Designing a minibinder for a DnaJ C-terminal domain protein

The target is a chaperone DnaJ C-terminal domain-containing protein from Cryptophyceae, possibly just one domain of it.

Target sequence: MGGRSHGRFGHRRRQASPPEPVEQKFYCTLEELFRGCQKKFKILSSRIVTIDVKPGWKAGTKVSFNEQGQTIKFVLCEHPHKWFVRDGDDLRWKCKLTRQQAKKGVQLTIPMLDGTEVKWSTKGEQVYHGSCIAIASHGMPIKGGPARGNLIIEFALTD

The site spans target strand residues Q24 to Y27, K39 to K42 and I48, along with E32 in a helix and T29 and H79 to K82 in loops. It mixes lysines with aromatic rings.

The binder is a 76-residue miniprotein that starts as: MEALVKFVELGKENFEKDLEKSKQANKIYDFLYEIKFKSEEEREEFSEYLLENFEKISNFEQVKKLYEEFKKLKSQ

The predicted pose of the binder on its target:
């Protein structure tokens, strides 16, 4: 059984296989993935398709639509964020500082995706290169619910 | 990263409402995110170059041309 192409060699061309899905990427920001959003696309038939992006959706999430017998799959991709790196349900925030700043202590104000601020300080404790702290329930929404992953603050000494 | 974020926001306003325009935007984003810049500063510099030339951008090919121009400027 050579050749798997349907309809190319004069065999049974009238029995078409289902068309393969067309995959199309769409991008969301972390803000959009935090709140949920709607993405609307005008397709070639002038029909508008709407994707209801739910809070906490991740890269790789697929949403399918049928268009005149053909499946269109939209595949979610994530934009980079100014200061957050997403890690599953967690948000990672890199704090770059000098050794002098680490010794004196730091006060951090982190603008969060919901518009609030997280404030954190070392309280005189010394931070080290590569150390991390976790602030519970300050990451991305989990499964659209009220639960959230963590905010992970990573410290990186620059000198 | 501020310039990159601003470029993305402008793209949302101008390109992401239409499937065919969205395909061009997605090609641009894939290209931008796949480039191996020497540093994050260089990525920001290119993003600023894109913002300065935003009115010339209506498709992915124009972004590729701008990148080649940017590389020539950086090699001088």
């Amino acid at each position: 059984m050579g050749g798997r192409s349907h309809g190319r060699f004069g065999h049974r061309r009238r029995q078409a296989s289902p068309p393969e899905p067309v995959e199309q990427k769409f991008y969301c920001t972390l803000e959009e993935l935090f709140r949920g959003c709607q993405k609307k696309f005008k397709i070639l038939s002038s029909r508008i398709v709407t994707i209801d992006v739910k809070p906490g959706w991740k890269a790789g999430t697929k949403v399918s639509f049928n268009e005149q017998g053909q499946t269109i799959k939209f595949v979610l991709c994530e934009h980079p964020h100014k200061w957050f790196v997403r890690d599953g349900d967690d948000l990672r925030w890199k704090c770059k500082l000098t050794r002098q700043q680490a010794k004196k202590g730091v006060q951090l104000t982190i603008p969060m995706l919901d518009g609030t601020e997280v404030k954190w300080s070392t309280k005189g404790e010394q931070v080290y290169h590569g150390s991390c702290i976790a602030i519970a329930s300050h990451g991305m929404p989990i499964k659209g619910g009220p639960a959230r992953g963590n905010l992970i603050i990573e410290f990186a000494l620059t000198d | 990263m501020e310039a990159l974020v601003k470029f993305v926001e402008l793209g949302k306003e101008n390109f992401e409402k239409d499937l065919e325009k969205s395909k061009q935007a997605n090609k641009i984003y894939d290209f931008l995110y796949e480039i191996k810049f020497k540093s994050e500063e260089e990525r920001e510099e290119f993003s600023e170059y894109l913002l300065e030339n935003f009115e010339k951008i209506s498709n992915f090919e124009q972004v590729k041309k701008l990148y080649e121009e940017f590389k020539k400027l950086k090699s001088q």

All structures and binding outcomes here are computed predictions, not measurements. Each round makes replacements in the template, the best design so far. Residues belong to the binder unless marked as the target's.

Round 1. V8 in helix 1 rests on target H79, while loop residues K17 and D18 meet target K42 through a backbone hydrogen bond and packing, respectively. Does V8A/K17R/D18L compromise binding?

Prediction: Yes, binding is compromised. The model cannot place the variant reliably, and no single replacement can be blamed.

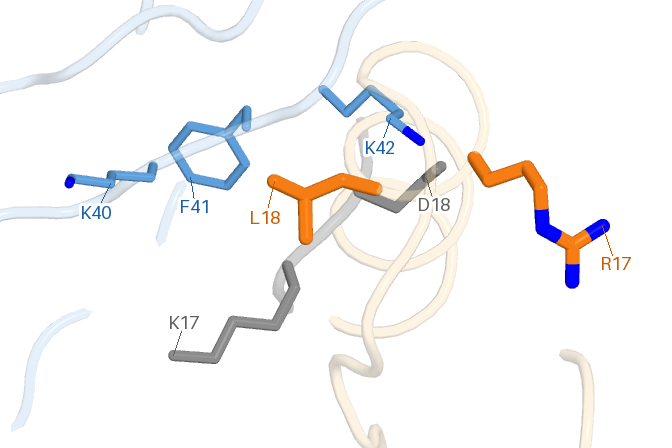
D18L and K17R overlaid on the earlier pose near target K40, F41 and K42, with old side chains gray, new ones orange and target residues blue. The close-ups each come from a single predicted structure, whose polar contacts are dashed; the description keeps to bonds found in a majority of the models.

Round 2. In the loop, E16 grazes target Y27 and K39 to F41, and L19 contacts target Q24, I43, F74 and the K42 backbone. D30 in helix 2 bonds to target K25 and Y27. Does E16G/L19F/D30Q strengthen the binder's hold?

Prediction: No, binding gets weaker. No dependable pose emerges. Removing the charge that pairs D30 with target K25 may contribute.

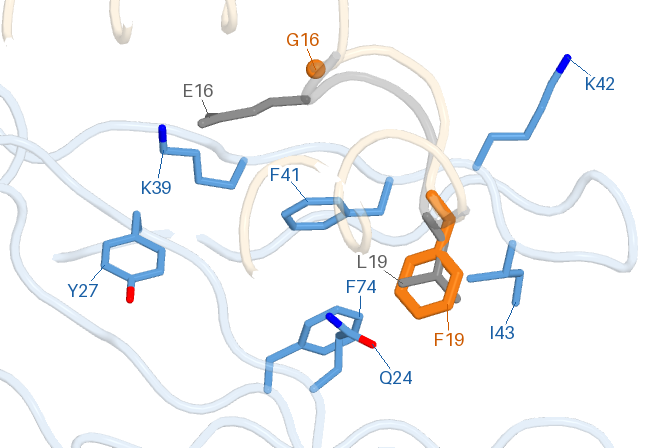
L19F and E16G overlaid near target Q24, Y27, F41 and F74.

Round 3. E16 skims the target strands, D18 leans on target K42, and D30 forms a salt bridge with target K25. With E16V/D18V/D30T, does the binder become less sticky?

Prediction: Yes, less sticky. Its placement is uncertain, but losing acidic side chains plausibly hurts beside so many lysines.

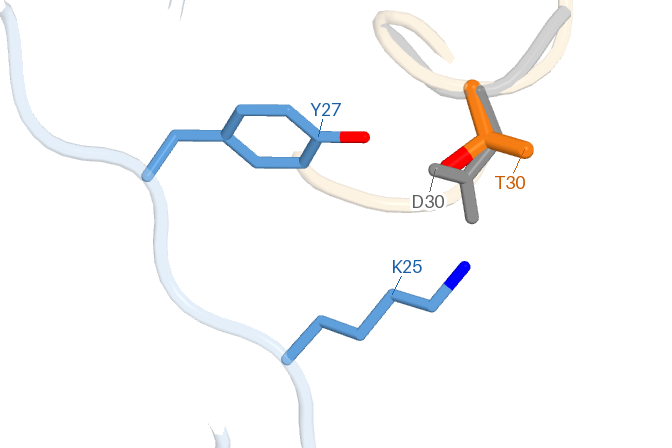
D30T overlaid near target K25 and Y27.

Round 4. M1, at the chain's start, touches target P80 and K82. Y33 in helix 2 lies against target Y27 and P80 and hydrogen-bonds to target H79. Is M1E/Y33L worth pursuing?

Prediction: No, it binds worse. The complex is poorly defined. Leucine lacks tyrosine's ring and hydroxyl, though M1E may also matter.

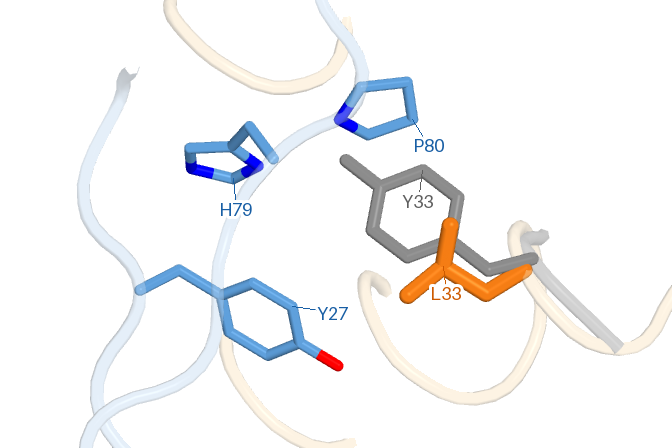
Y33L overlaid near target Y27, H79 and P80.

Round 5. N26 in helix 2 sits against target K25 and Y27 and hydrogen-bonds to the target K25 backbone. Up, down or flat: how does N26S affect binding?

Prediction: Up, by a lot, and N26S enters the template. Serine keeps the hydrogen bond but gives up the packing. L19 moves from target Q24 to target K40 and I48, the loop loses its backbone bonds to target K42, and E16 nears the like-charged target E32. These mixed changes do not clearly explain the gain.

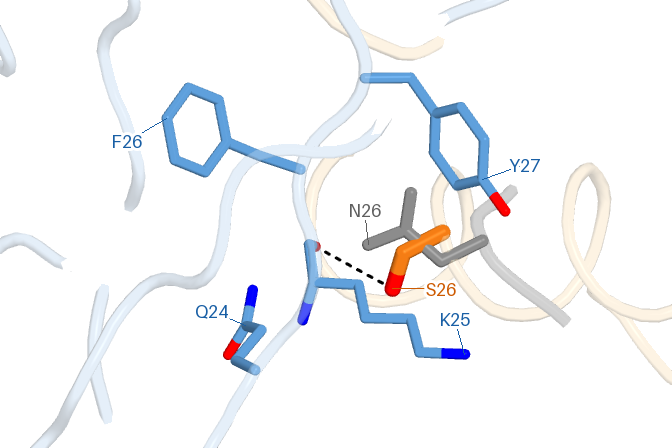
N26S beside target Q24 to Y27.

Round 6. Loop residue E20 now forms a salt bridge with target K42. Does E20N compromise binding?

Prediction: No, binding stays about the same, and the template is unchanged. Asparagine hydrogen-bonds to target K42, and S22 gains contact with target F41, so a neutral polar group appears sufficient here.

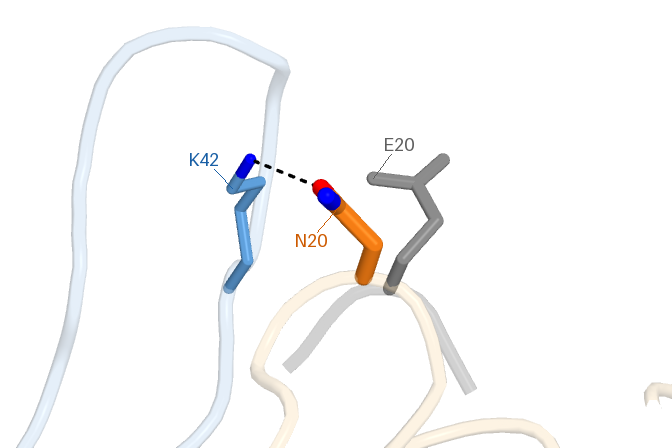
E20N beside target K42.

Round 7. K12 in helix 1 lies against target E32 in a salt bridge. Does K12S tighten the binder's grip?

Prediction: No, binding gets much weaker, with no reliable pose. Serine is short and uncharged, so this lone replacement suggests that the salt bridge is an anchor.

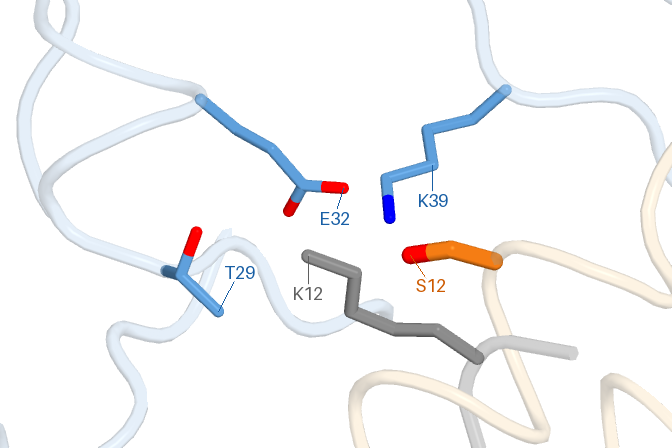
K12S overlaid near target T29, E32 and K39.

Round 8. D30 nestles against target K25 and Y27, with a salt bridge to the former and a hydrogen bond to the latter. Does D30E make the binder less sticky?

Prediction: Yes, far less sticky. Glutamate keeps its hold on target K25 but loses target Y27. The charge is unchanged, so the extra methylene probably puts the carboxylate out of position to serve both partners.

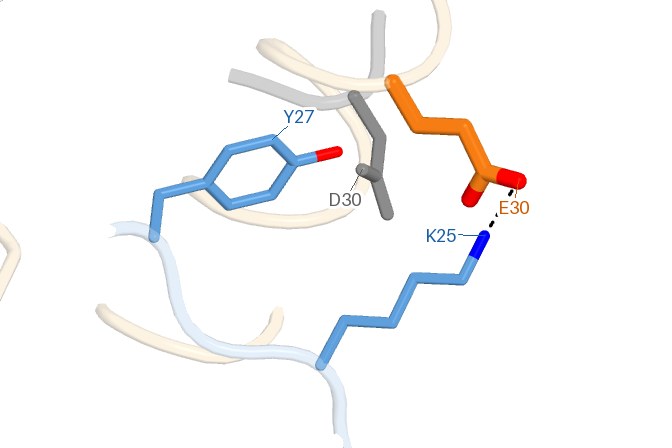
D30E beside target K25 and Y27.

Round 9. V8 touches target H79, L19 rests on target K40 and I48, and E20 pairs with target K42. Is V8Q/L19H/E20W worth pursuing?

Prediction: No, it binds far worse. The model finds no convincing arrangement. More polar side chains at the packing positions and a bulky ring at a polar one could all contribute.

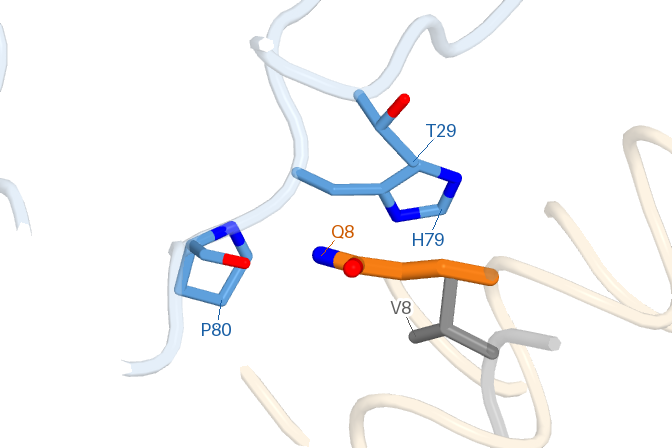
V8Q overlaid near target T29, H79 and P80.

Round 10. E2 in helix 1 forms a salt bridge with target K82, as E20 does with target K42, and L19 contacts target K40 and I48. Does E2D/L19E/E20G send binding up, down or leave it flat?

Prediction: Sharply down. The pose is unresolved. One possible cost is placing a charge against the nonpolar target I48.

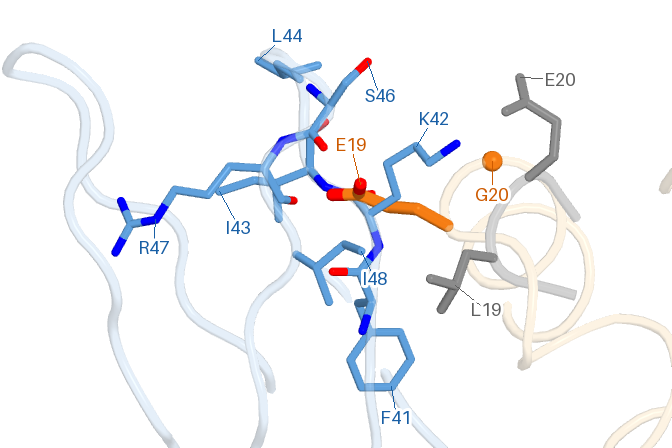
L19E and E20G overlaid near target F41, K42, L44 and I48.

Round 11. L4 in helix 1 only brushes target P80, while L19 sits on target K40 and I48. Does L4Y/L19F compromise binding?

Prediction: Yes, severely, and no trustworthy pose remains. An aromatic ring may fit poorly in place of either leucine.

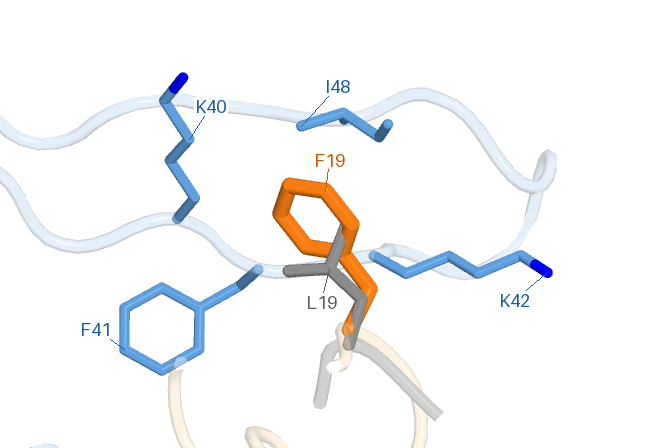
L19F beside target K40, F41, K42 and I48.

Round 12. V8 meets target H79, and S26 hydrogen-bonds to the target K25 backbone. Does V8S/S26W strengthen the hold?

Prediction: No, binding gets far weaker. The binder has no clear placement. Tryptophan's rigid ring may crowd the target strand, or position 8 may miss valine's packing.

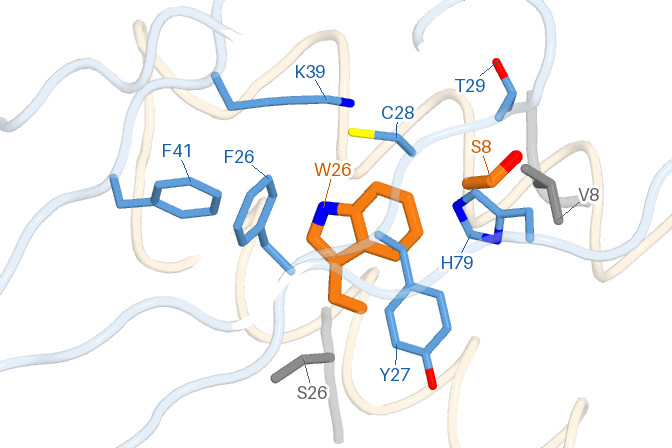
S26W and V8S overlaid near target F26, Y27, F41 and H79.

Round 13. S26 bonds to the target K25 backbone, while loop residue K36 has no lasting target contact. With S26Q/K36R, does the binder become less sticky?

Prediction: No, it becomes stickier, and both replacements join the template. Q26 lies against target F26 and F41 and hydrogen-bonds to the target Y27 backbone. M1 gains packing with target P80 and E20 with target K42, and S22 bonds to the target K40 backbone. R36 still has no steady partner, so glutamine's flexible reach is the likelier cause, though it is not tested alone.

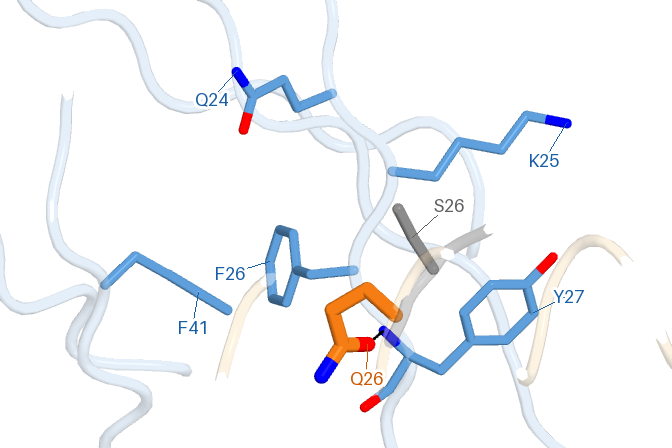
S26Q beside target K25, F26, Y27 and F41.

Round 14. V5 in helix 1 just reaches target K82, and E16 forms a salt bridge with target K39. Is V5I/E16K worth pursuing?

Prediction: No, it binds much worse. No firm pose is found. The charge reversal probably turns attraction to target K39 into repulsion.

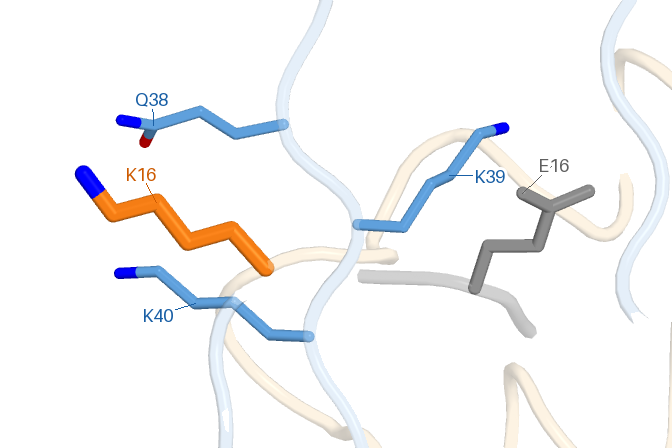
E16K overlaid near target Q38, K39 and K40.

Round 15. V5 grazes target K82, L19 rests on target K40 and I48, and E20 packs and pairs with target K42. Up, down or flat: what does V5I/L19P/E20N do to binding?

Prediction: Up, and all three are carried forward. I5 settles against target K82. P19 contacts target K40, F41 and I48 and makes a backbone hydrogen bond with target K42, which N20 also touches and bonds to. K23 loses contact with target F41.

Proline may stiffen the loop in a useful shape, but the credit cannot be divided. E20N alone is neutral in round 6, and the presence of V5I here points to E16K as the trouble in round 14.

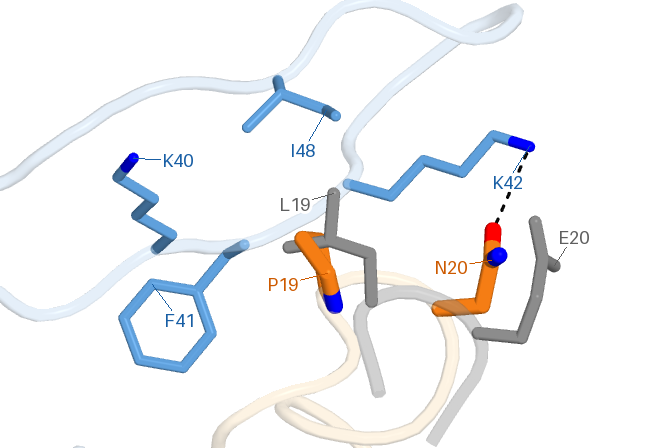
L19P and E20N beside target K40, F41, K42 and I48.

Round 16. P19 fits against target K40 to K42 and I48, and Y29 in helix 2 lies on target Y27 and H79. Does P19T/Y29Q compromise binding?

Prediction: Yes, greatly. The pose becomes uncertain, perhaps because the loop loosens, aromatic packing is lost, or both.

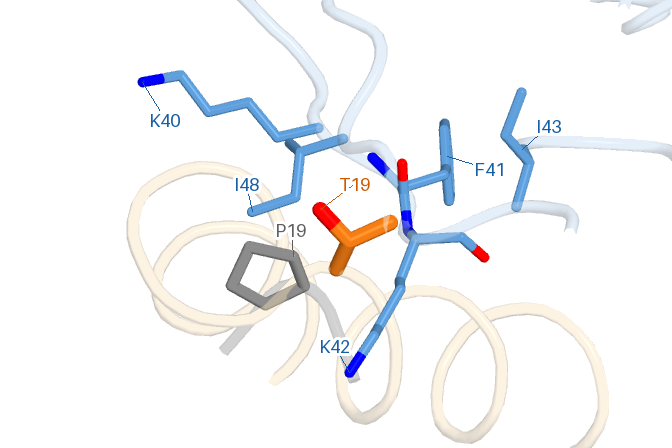
P19T overlaid near target K40 to I43 and I48.

Round 17. G11 in helix 1 has no steady target partner. S22 in helix 2 touches target F41 and bonds to the target K40 backbone. Does G11V/S22M strengthen the binder's hold?

Prediction: Yes, it strengthens binding, and the template takes both. M22 trades the hydrogen bond for packing across target K39, K40 and F41. K12 now touches target T29 and nears the like-charged target K39, while V8 leaves target H79. Methionine's broader nonpolar surface may help. V11 stays off the interface but could influence its helix.

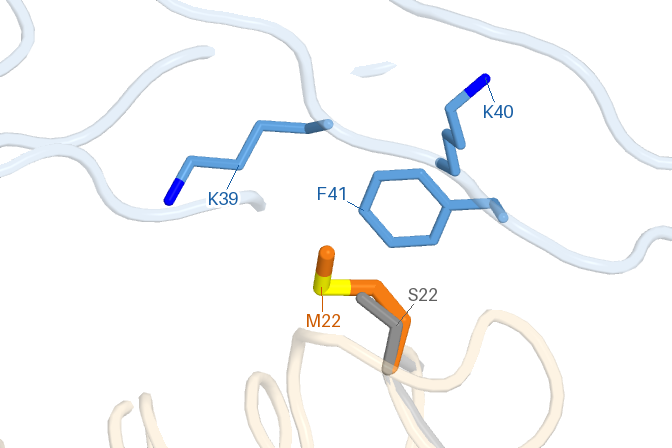
S22M beside target K39, K40 and F41.

Round 18. M1 rests on target P80, and P19 contacts target K40, F41, I48 and the K42 backbone. Is the binder less sticky with M1I/P19R?

Prediction: Yes, much less sticky. The pose shifts, R19 retains only target I48, and I1 merely brushes target P80 and H81. I5, M22 and D30 lose their packing against target K82, K39 and K25, respectively. A long, positive arginine probably suits this lysine-lined spot poorly, although M1I may share the blame.

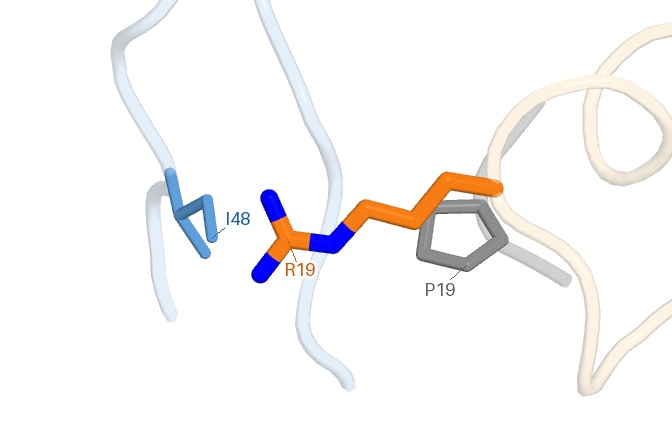
P19R beside target I48, with the old binder overlaid on the new pose.

Round 19. M22 spans target K39 to F41, and Y29 lies against target Y27 and H79. Is M22W/Y29V worth pursuing?

Prediction: No, it binds far worse. The model cannot settle on a pose. Tryptophan may be too bulky for its spot, or valine too short to stand in for tyrosine.

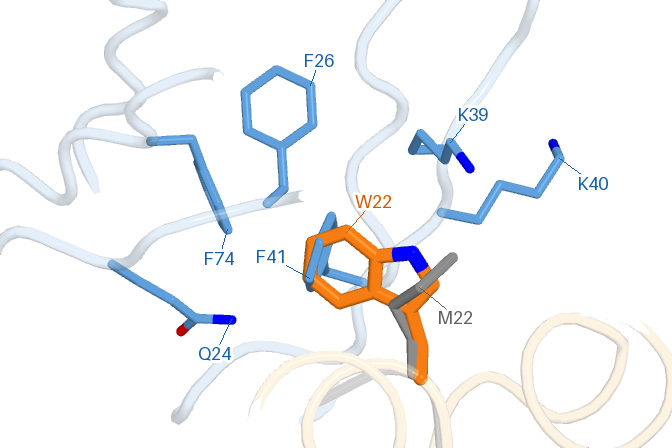
M22W overlaid near target F26, K39, K40 and F41.

The best design is the template from round 17, predicted to bind far better than the start and modelled with a confident interface. It carries V5I/G11V/L19P/E20N/S22M/N26Q/K36R.

Final sequence: MEALIKFVELVKENFEKDPNKMKQAQKIYDFLYEIRFKSEEEREEFSEYLLENFEKISNFEQVKKLYEEFKKLKSQ

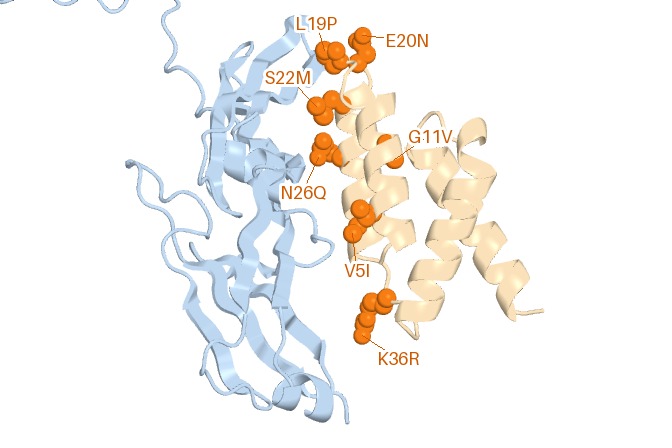
The final complex, with the target pale blue, the binder pale orange and side chains that differ from the start as orange spheres.

The predictions favor well-placed charges: lysine at binder position 12 for target E32, and aspartate at 30 for target K25 and Y27. Single replacements support both. Glutamate at 16, facing target K39, also appears to matter.

Along the target strands, they favor glutamine at 26 to reach the backbone and nearby rings, methionine at 22 across target K39 to F41, and proline at 19 beside target I48. Position 20 accepts asparagine or glutamate for target K42. Tyrosines at 29 and 33 cover target Y27 and H79, while nonpolar M1 and I5 meet target P80 and K82. Most of these preferences come from combined replacements and are less certain.

The predictions argue against removing the charge at 12 or lengthening the acid at 30. More tentatively, they disfavor a positive charge at 16, charged or aromatic side chains at 19, tryptophan at 22 or 26, and giving up either tyrosine at 29 or 33.